The target is a bacterial protein annotated as a cinnamoyl ester hydrolase, possibly a single domain of it. The site combines helical surface with neighboring strands and loops, and the binder is an antibody Fv. All structures and binding effects described here are predicted by computation rather than measured.

Target: MPDDVYAACCPCRDMLDLLANKWSALALGALEDGPRRFGSLRTRLEGISPKVLTVTLRKLEEHGLVTREVFAEVPLRVEYELTPLGRDACAPLAHLRTWVESNIHRFPAAA

Starting Fv: VH: EVQLVESGGGLVQPGGSLRLSCAASGYDFGFNSINWVRQAPGKGLEWMGWIRTYTGGTIYADSVKGRFTFSLDTSKSTAYLQMNSLRAEDTAVYYCARELGGSGLDYWGQGTLVTVSS VL: DIQMTQSPSSLSASVGDRVTITCKASQNVHNWLAWYQQKPGKAPKALIYSASTLQSGVPYRFSGSGSGTDFTLTISSLQPEDFATYYCQQYRTQRYTFGQGTKVEIK

Numbering is sequential along each chain. H: and L: mark the heavy and light chains, and target residues have no prefix. Each round modifies the best design so far, the parent sequence.

## Round 1

What does H:G101H/L:W32V/L:R92N do? Predicted binding is reduced, and no reliable pose emerges. In the parent sequence, H:Gly101 in CDR-H3 grazes Leu85 and Asp88, L:Trp32 in CDR-L1 rests on Thr67, Thr83 and Pro84, and L:Arg92 in CDR-L3 forms a salt bridge with Glu69. Added bulk, a lost ring or a lost charge could each be responsible.

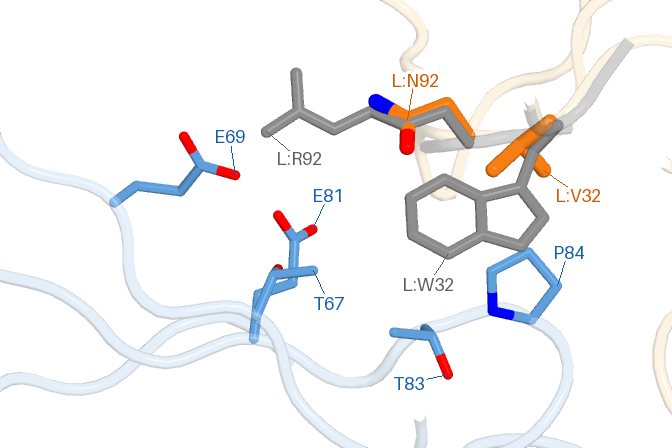
L:R92N/L:W32V laid onto the earlier pose near Thr67, Glu69, Glu81, Thr83 and Pro84, with old side chains gray, new ones orange and target residues blue. Throughout, dashed lines are the polar contacts of just the one model drawn; the text counts only contacts that most of the models share.

## Round 2

How does H:G101V/L:R92Y fare? It is a poorer predicted binder, with an uncertain placement. Tyrosine cannot supply the charge that pairs L:Arg92 with Glu69, and branched valine may crowd CDR-H3.

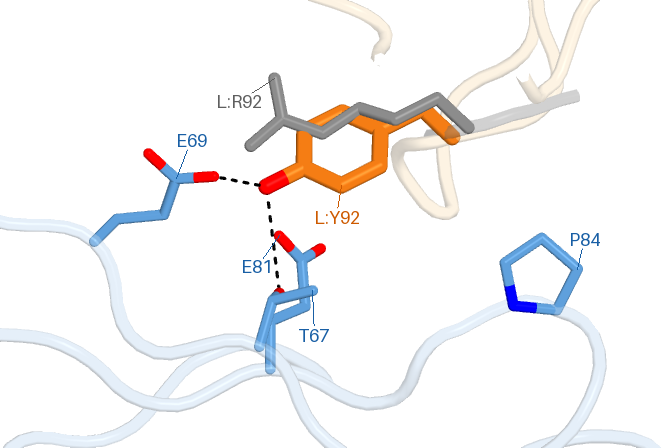
L:R92Y beside Thr67, Glu69, Glu81 and Pro84.

## Round 3

What follows from H:G30Y/H:G101I? The pair is computed to be unfavorable. H:Gly30 in CDR-H1 hydrogen-bonds to His95 through its backbone. Both replacements put bulk where glycine lies close to the target, though without a dependable pose, crowding is only a guess.

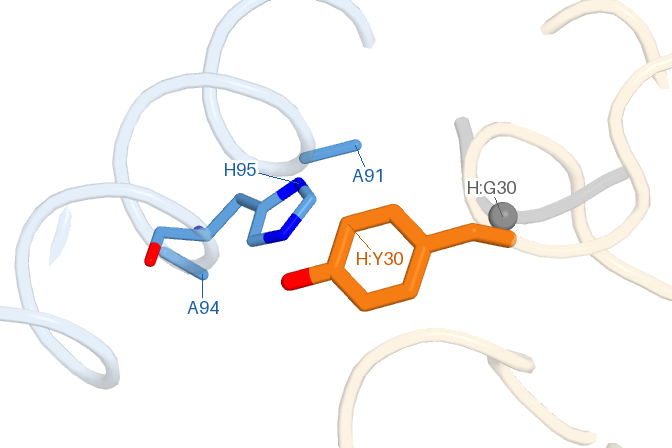
H:G30Y near Ala91, Ala94 and His95.

## Round 4

What about H:Y54M/L:Q94D? This variant is expected to be a weaker binder and cannot be placed confidently. H:Tyr54 in CDR-H2 covers Cys90, Ala91, Ala94 and His95, while L:Gln94 in CDR-L3 lies against Arg87 and hydrogen-bonds to the Glu32 backbone. Methionine lacks the flat ring, and aspartate may be repelled by Glu32.

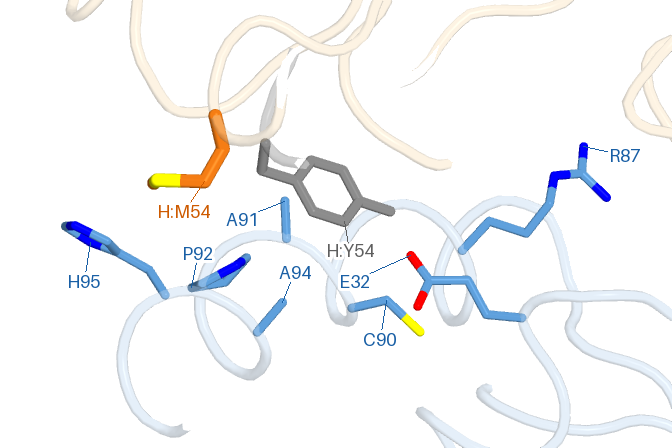
H:Y54M with Glu32, Arg87, Cys90, Ala91, Ala94 and His95.

## Round 5

How does H:G101A/L:W32Y compare? Predicted binding is reduced, and the pose is unresolved. Tyrosine may cover Thr67, Thr83 and Pro84 less fully than tryptophan, or even a methyl group may disturb the loop at H:101.

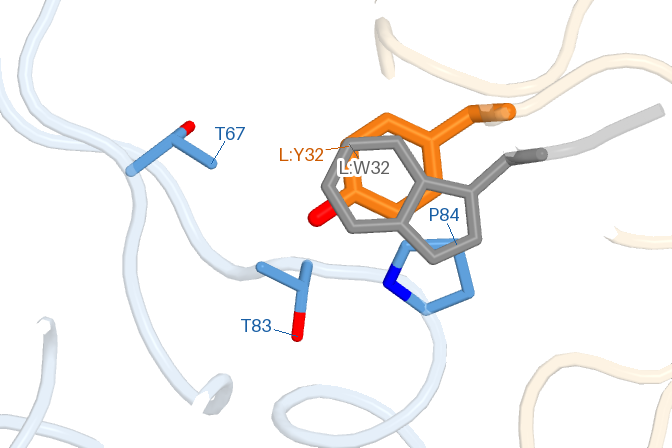
L:W32Y facing Thr67, Thr83 and Pro84.

## Round 6

What is the effect of H:D28T? Predicted binding is greatly improved, and this becomes the parent sequence. Neither residue at this CDR-H1 position makes a lasting target contact, but H:Arg52 gains a salt bridge to Asp33. The effect appears indirect, perhaps through loop shape or the removal of negative charge from a binder facing an acidic site.

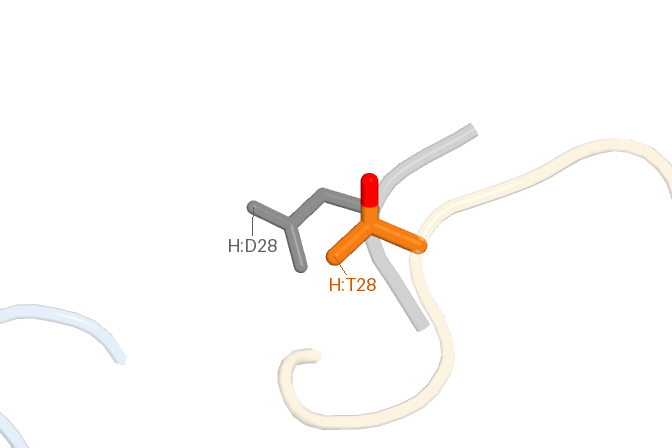
H:D28T, with no target residue close enough to draw.

## Round 7

Where does H:T55N/L:H30R lead? It gives a better predicted binder, and both replacements are carried forward. In CDR-L1, arginine turns histidine's hydrogen bond with Glu69 into a salt bridge and leans on Thr67, while L:Arg92 loses a bridge to Glu81. In CDR-H2, H:Thr55 brushed Ala94, and asparagine brushes Glu32 instead. This round alone cannot divide the credit.

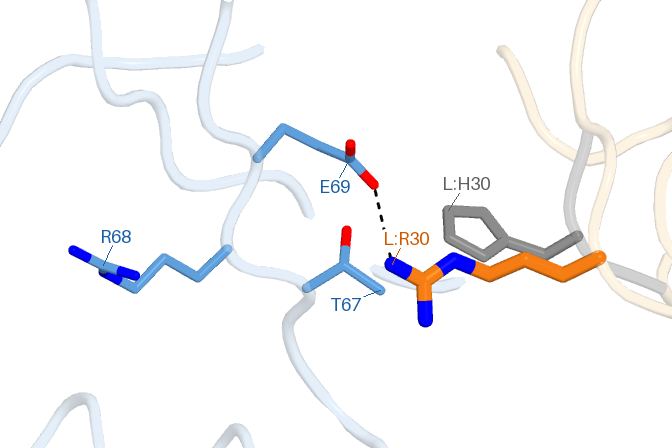
L:H30R beside Thr67, Arg68 and Glu69.

## Round 8

What happens with H:G30T/L:T93P? Predicted binding is essentially unchanged, so the parent sequence stays. H:Thr30 adds packing and a hydrogen bond to His95. In CDR-L3, L:Pro93 settles against Thr83, Pro84 and Arg87, where threonine only skimmed Arg87. Losses may offset these gains: H:Phe31 leaves Ala91 and Pro92, L:Tyr91 loses its backbone bond to Arg87, and H:Arg52 approaches that like-charged residue.

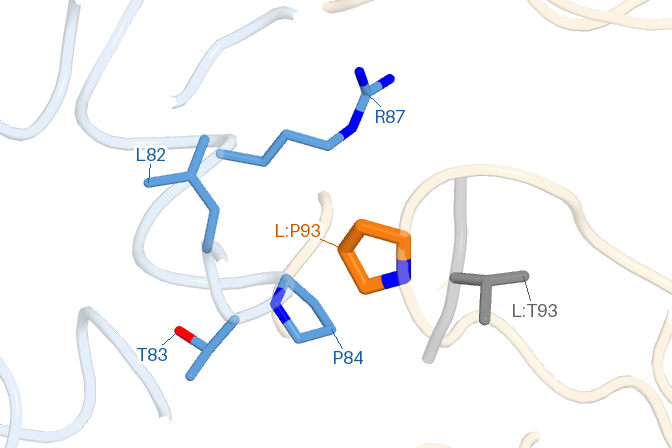
L:T93P with Leu82, Thr83, Pro84 and Arg87.

## Round 9

How does H:L100F/H:G101L/L:R30A perform? It is expected to be a much weaker binder. H:Phe100, like the leucine before it, hardly reaches Asp88, though H:Leu101 gains a backbone hydrogen bond there. L:Ala30 gives up both Glu69 and Thr67, and L:Trp32 also leaves Thr67, suggesting a loosened light-chain grip.

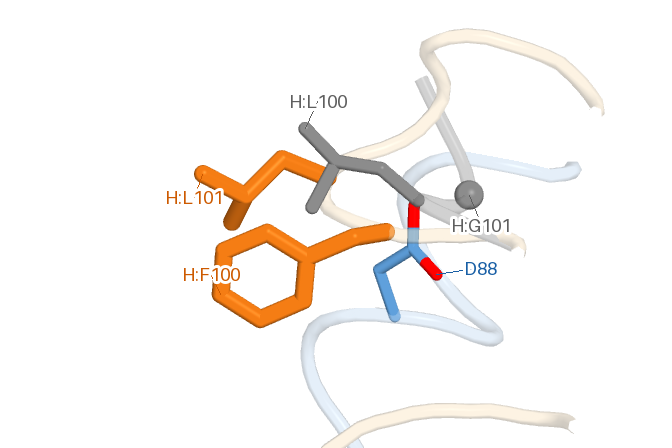
H:G101L/H:L100F near Asp88, with the old binder laid onto the new pose.

## Round 10

What does the reversion L:R30H do? It leaves predicted binding about level and is not kept. Histidine gives up the Thr67 packing and trades the Glu69 salt bridge for a hydrogen bond, while L:Arg92 regains Glu81, possibly compensating. This suggests that H:T55N contributed to the gain in round 7.

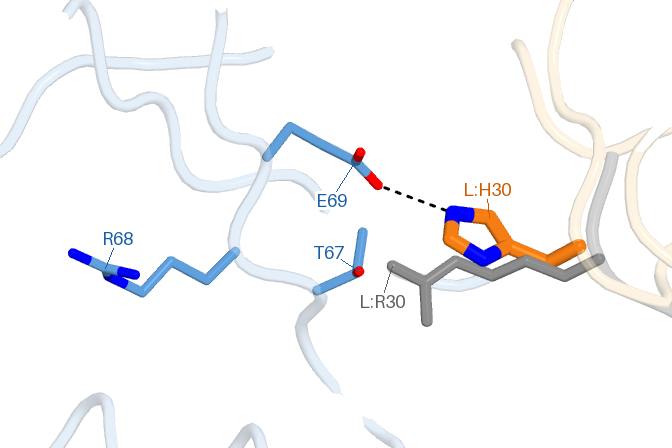
L:R30H beside Thr67, Arg68 and Glu69.

## Round 11

What comes of H:G30Q/L:Q94H? The result is a poorer predicted binder. H:Gln30 keeps the backbone bond to His95 and adds packing. L:His94 touches Asp33 and hydrogen-bonds to Arg87, but lacks glutamine's bond to the Glu32 backbone. H:Tyr54 also stops packing against Glu32, so a weaker hold on that residue may be the cost.

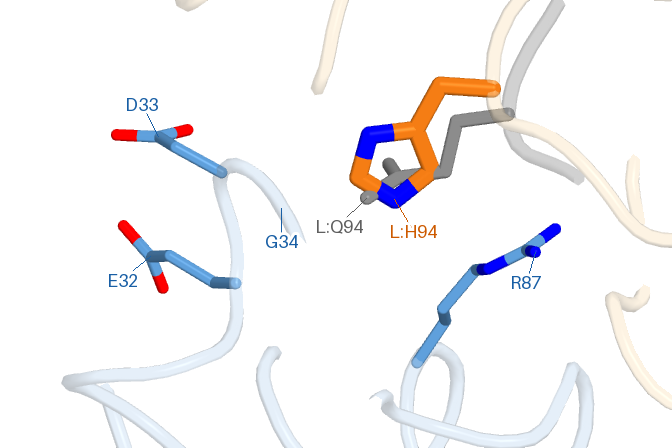
L:Q94H among Glu32, Asp33, Gly34 and Arg87.

## Round 12

How does H:G101L/H:G102S turn out? Predicted binding is sharply reduced. Both CDR-H3 glycines made only glancing contacts. H:Ser102 now presses on Pro84 and hydrogen-bonds to Asp88, which H:Leu101 just grazes. However, L:Arg30 loses its Glu69 bridge and L:Trp32 leaves Thr67, so a fuller loop may displace the light chain.

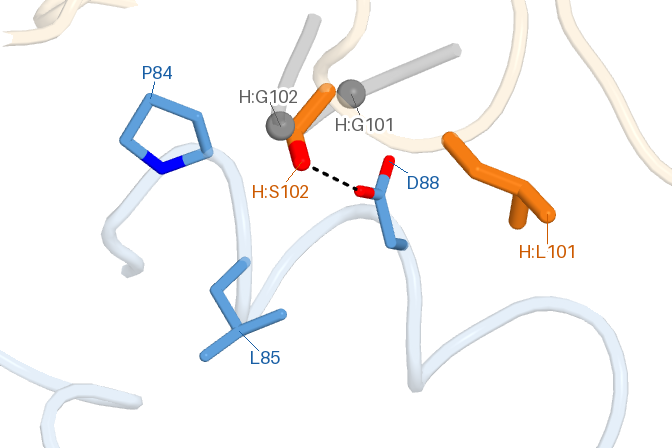
H:G102S/H:G101L beside Pro84, Leu85 and Asp88.

## Round 13

What about H:G30Q/H:G101K/L:R30Y? The combination is computed to be strongly unfavorable. H:Gln30 retains the backbone bond to His95, and H:Lys101 bonds to Asp88 through its backbone, without a salt bridge. L:Tyr30 offers Glu69 only a hydrogen bond. Although L:Arg92 gains Thr67 and Glu81, L:Trp32 again slips off Thr67, a recurring feature when H:101 is enlarged.

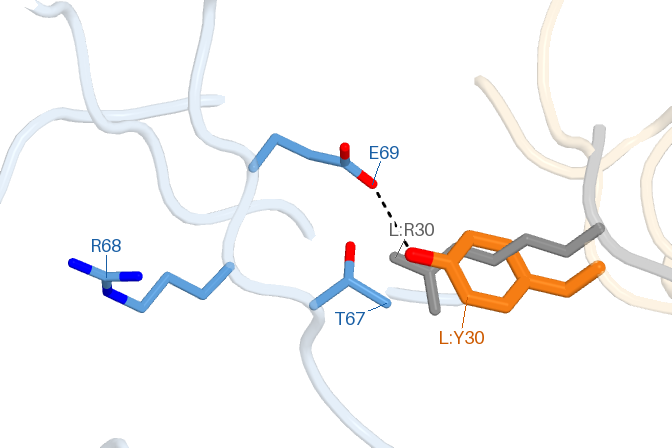
L:R30Y near Thr67, Arg68 and Glu69.

## Round 14

What does H:Y54W/L:Q55R/L:T93R bring? It is expected to be a stronger binder and becomes the parent sequence. H:Trp54 keeps tyrosine's hydrogen bond to Glu32 and its packing on Cys90, Ala91 and Ala94, and reaches His95. L:55 in CDR-L2 stays out of steady contact. L:Arg93 bridges both Glu69 and Glu81, while L:Arg30 releases Glu69. That charge pairing is a plausible cause, but no replacement is isolated.

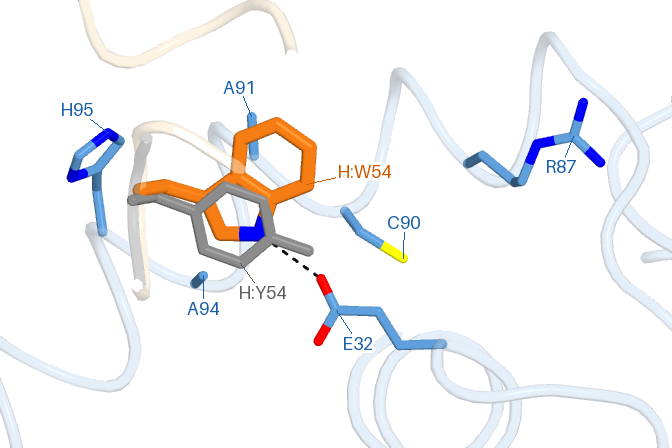
H:Y54W with Glu32, Arg87, Cys90, Ala91, Ala94 and His95.

## Round 15

How does H:W54Y/L:N31E compare? Predicted binding is about the same, and the parent sequence stands. Tyrosine makes the same contacts as tryptophan, L:31 in CDR-L1 has no stable contact before or after, and L:Arg92 picks up Glu81. Either ring appears adequate at H:54.

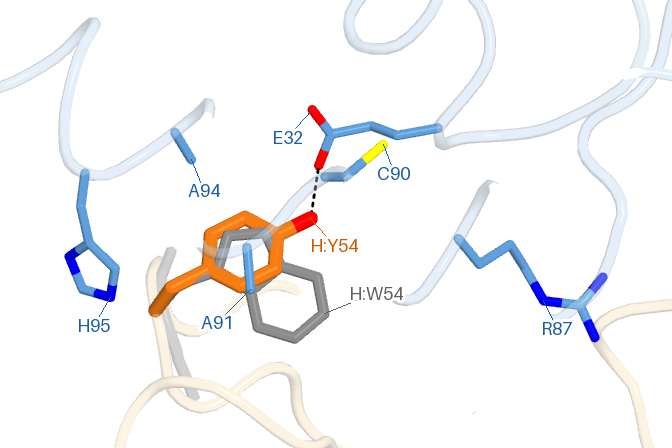
H:W54Y with Glu32, Arg87, Cys90, Ala91, Ala94 and His95.

## Round 16

What results from L:R92Y/L:R93S? It is a far poorer predicted binder. L:Tyr92 keeps the backbone bond to Arg87 but only hydrogen-bonds to Glu69, and L:Ser93 abandons both glutamates. L:Arg30 and L:Trp32 leave Thr67, and L:Gln94 loses Glu32. The two positive charges probably help anchor the light chain.

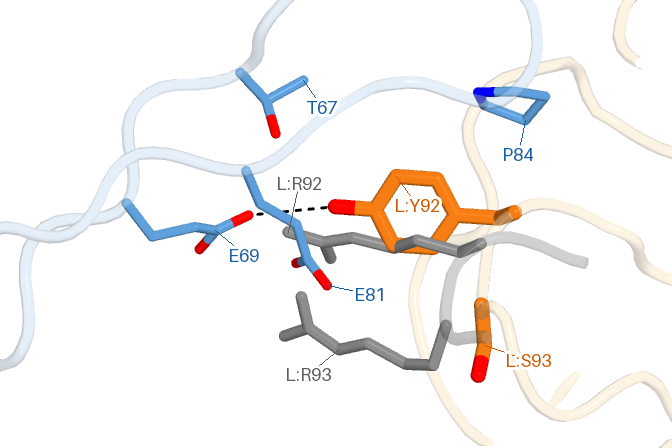
L:R92Y/L:R93S near Thr67, Glu69, Glu81 and Pro84.

## The resulting design

The best design comes from round 14 and carries H:D28T/H:Y54W/H:T55N/L:H30R/L:Q55R/L:T93R. It is a far better predicted binder than the starting Fv, with moderate confidence in the modelled interface.

Final Fv: VH: EVQLVESGGGLVQPGGSLRLSCAASGYTFGFNSINWVRQAPGKGLEWMGWIRTWNGGTIYADSVKGRFTFSLDTSKSTAYLQMNSLRAEDTAVYYCARELGGSGLDYWGQGTLVTVSS VL: DIQMTQSPSSLSASVGDRVTITCKASQNVRNWLAWYQQKPGKAPKALIYSASTLRSGVPYRFSGSGSGTDFTLTISSLQPEDFATYYCQQYRRQRYTFGQGTKVEIK

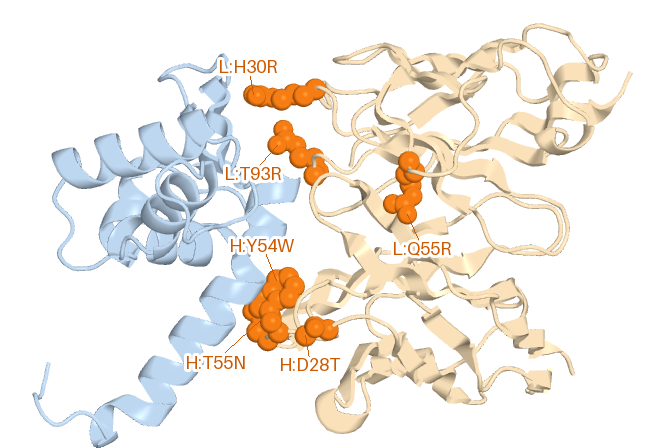
The final complex, with the target pale blue, the binder pale orange and side chains differing from the start as orange spheres.

Against this target, the predictions favor positive charge facing the acidic residues: L:Arg92 and L:Arg93 at Glu69 and Glu81, and H:Arg52 at Glu32 and Asp33. They favor aromatic rings on the less polar patches: L:Trp32 over Thr67, Thr83 and Pro84, H:Phe31 over Ala91, Pro92 and His95, and tryptophan or tyrosine at H:54. H:Asn55 and L:Gln94 supply hydrogen bonds to Glu32, and L:30 accepts arginine or histidine.

The predictions also prefer threonine to aspartate at H:28, despite its lack of contact. They argue against removing the CDR-L3 arginines or replacing H:Gly101, although those changes were only tried in combinations, and against adding local contacts at the expense of the light chain's hold on Thr67 and Glu69.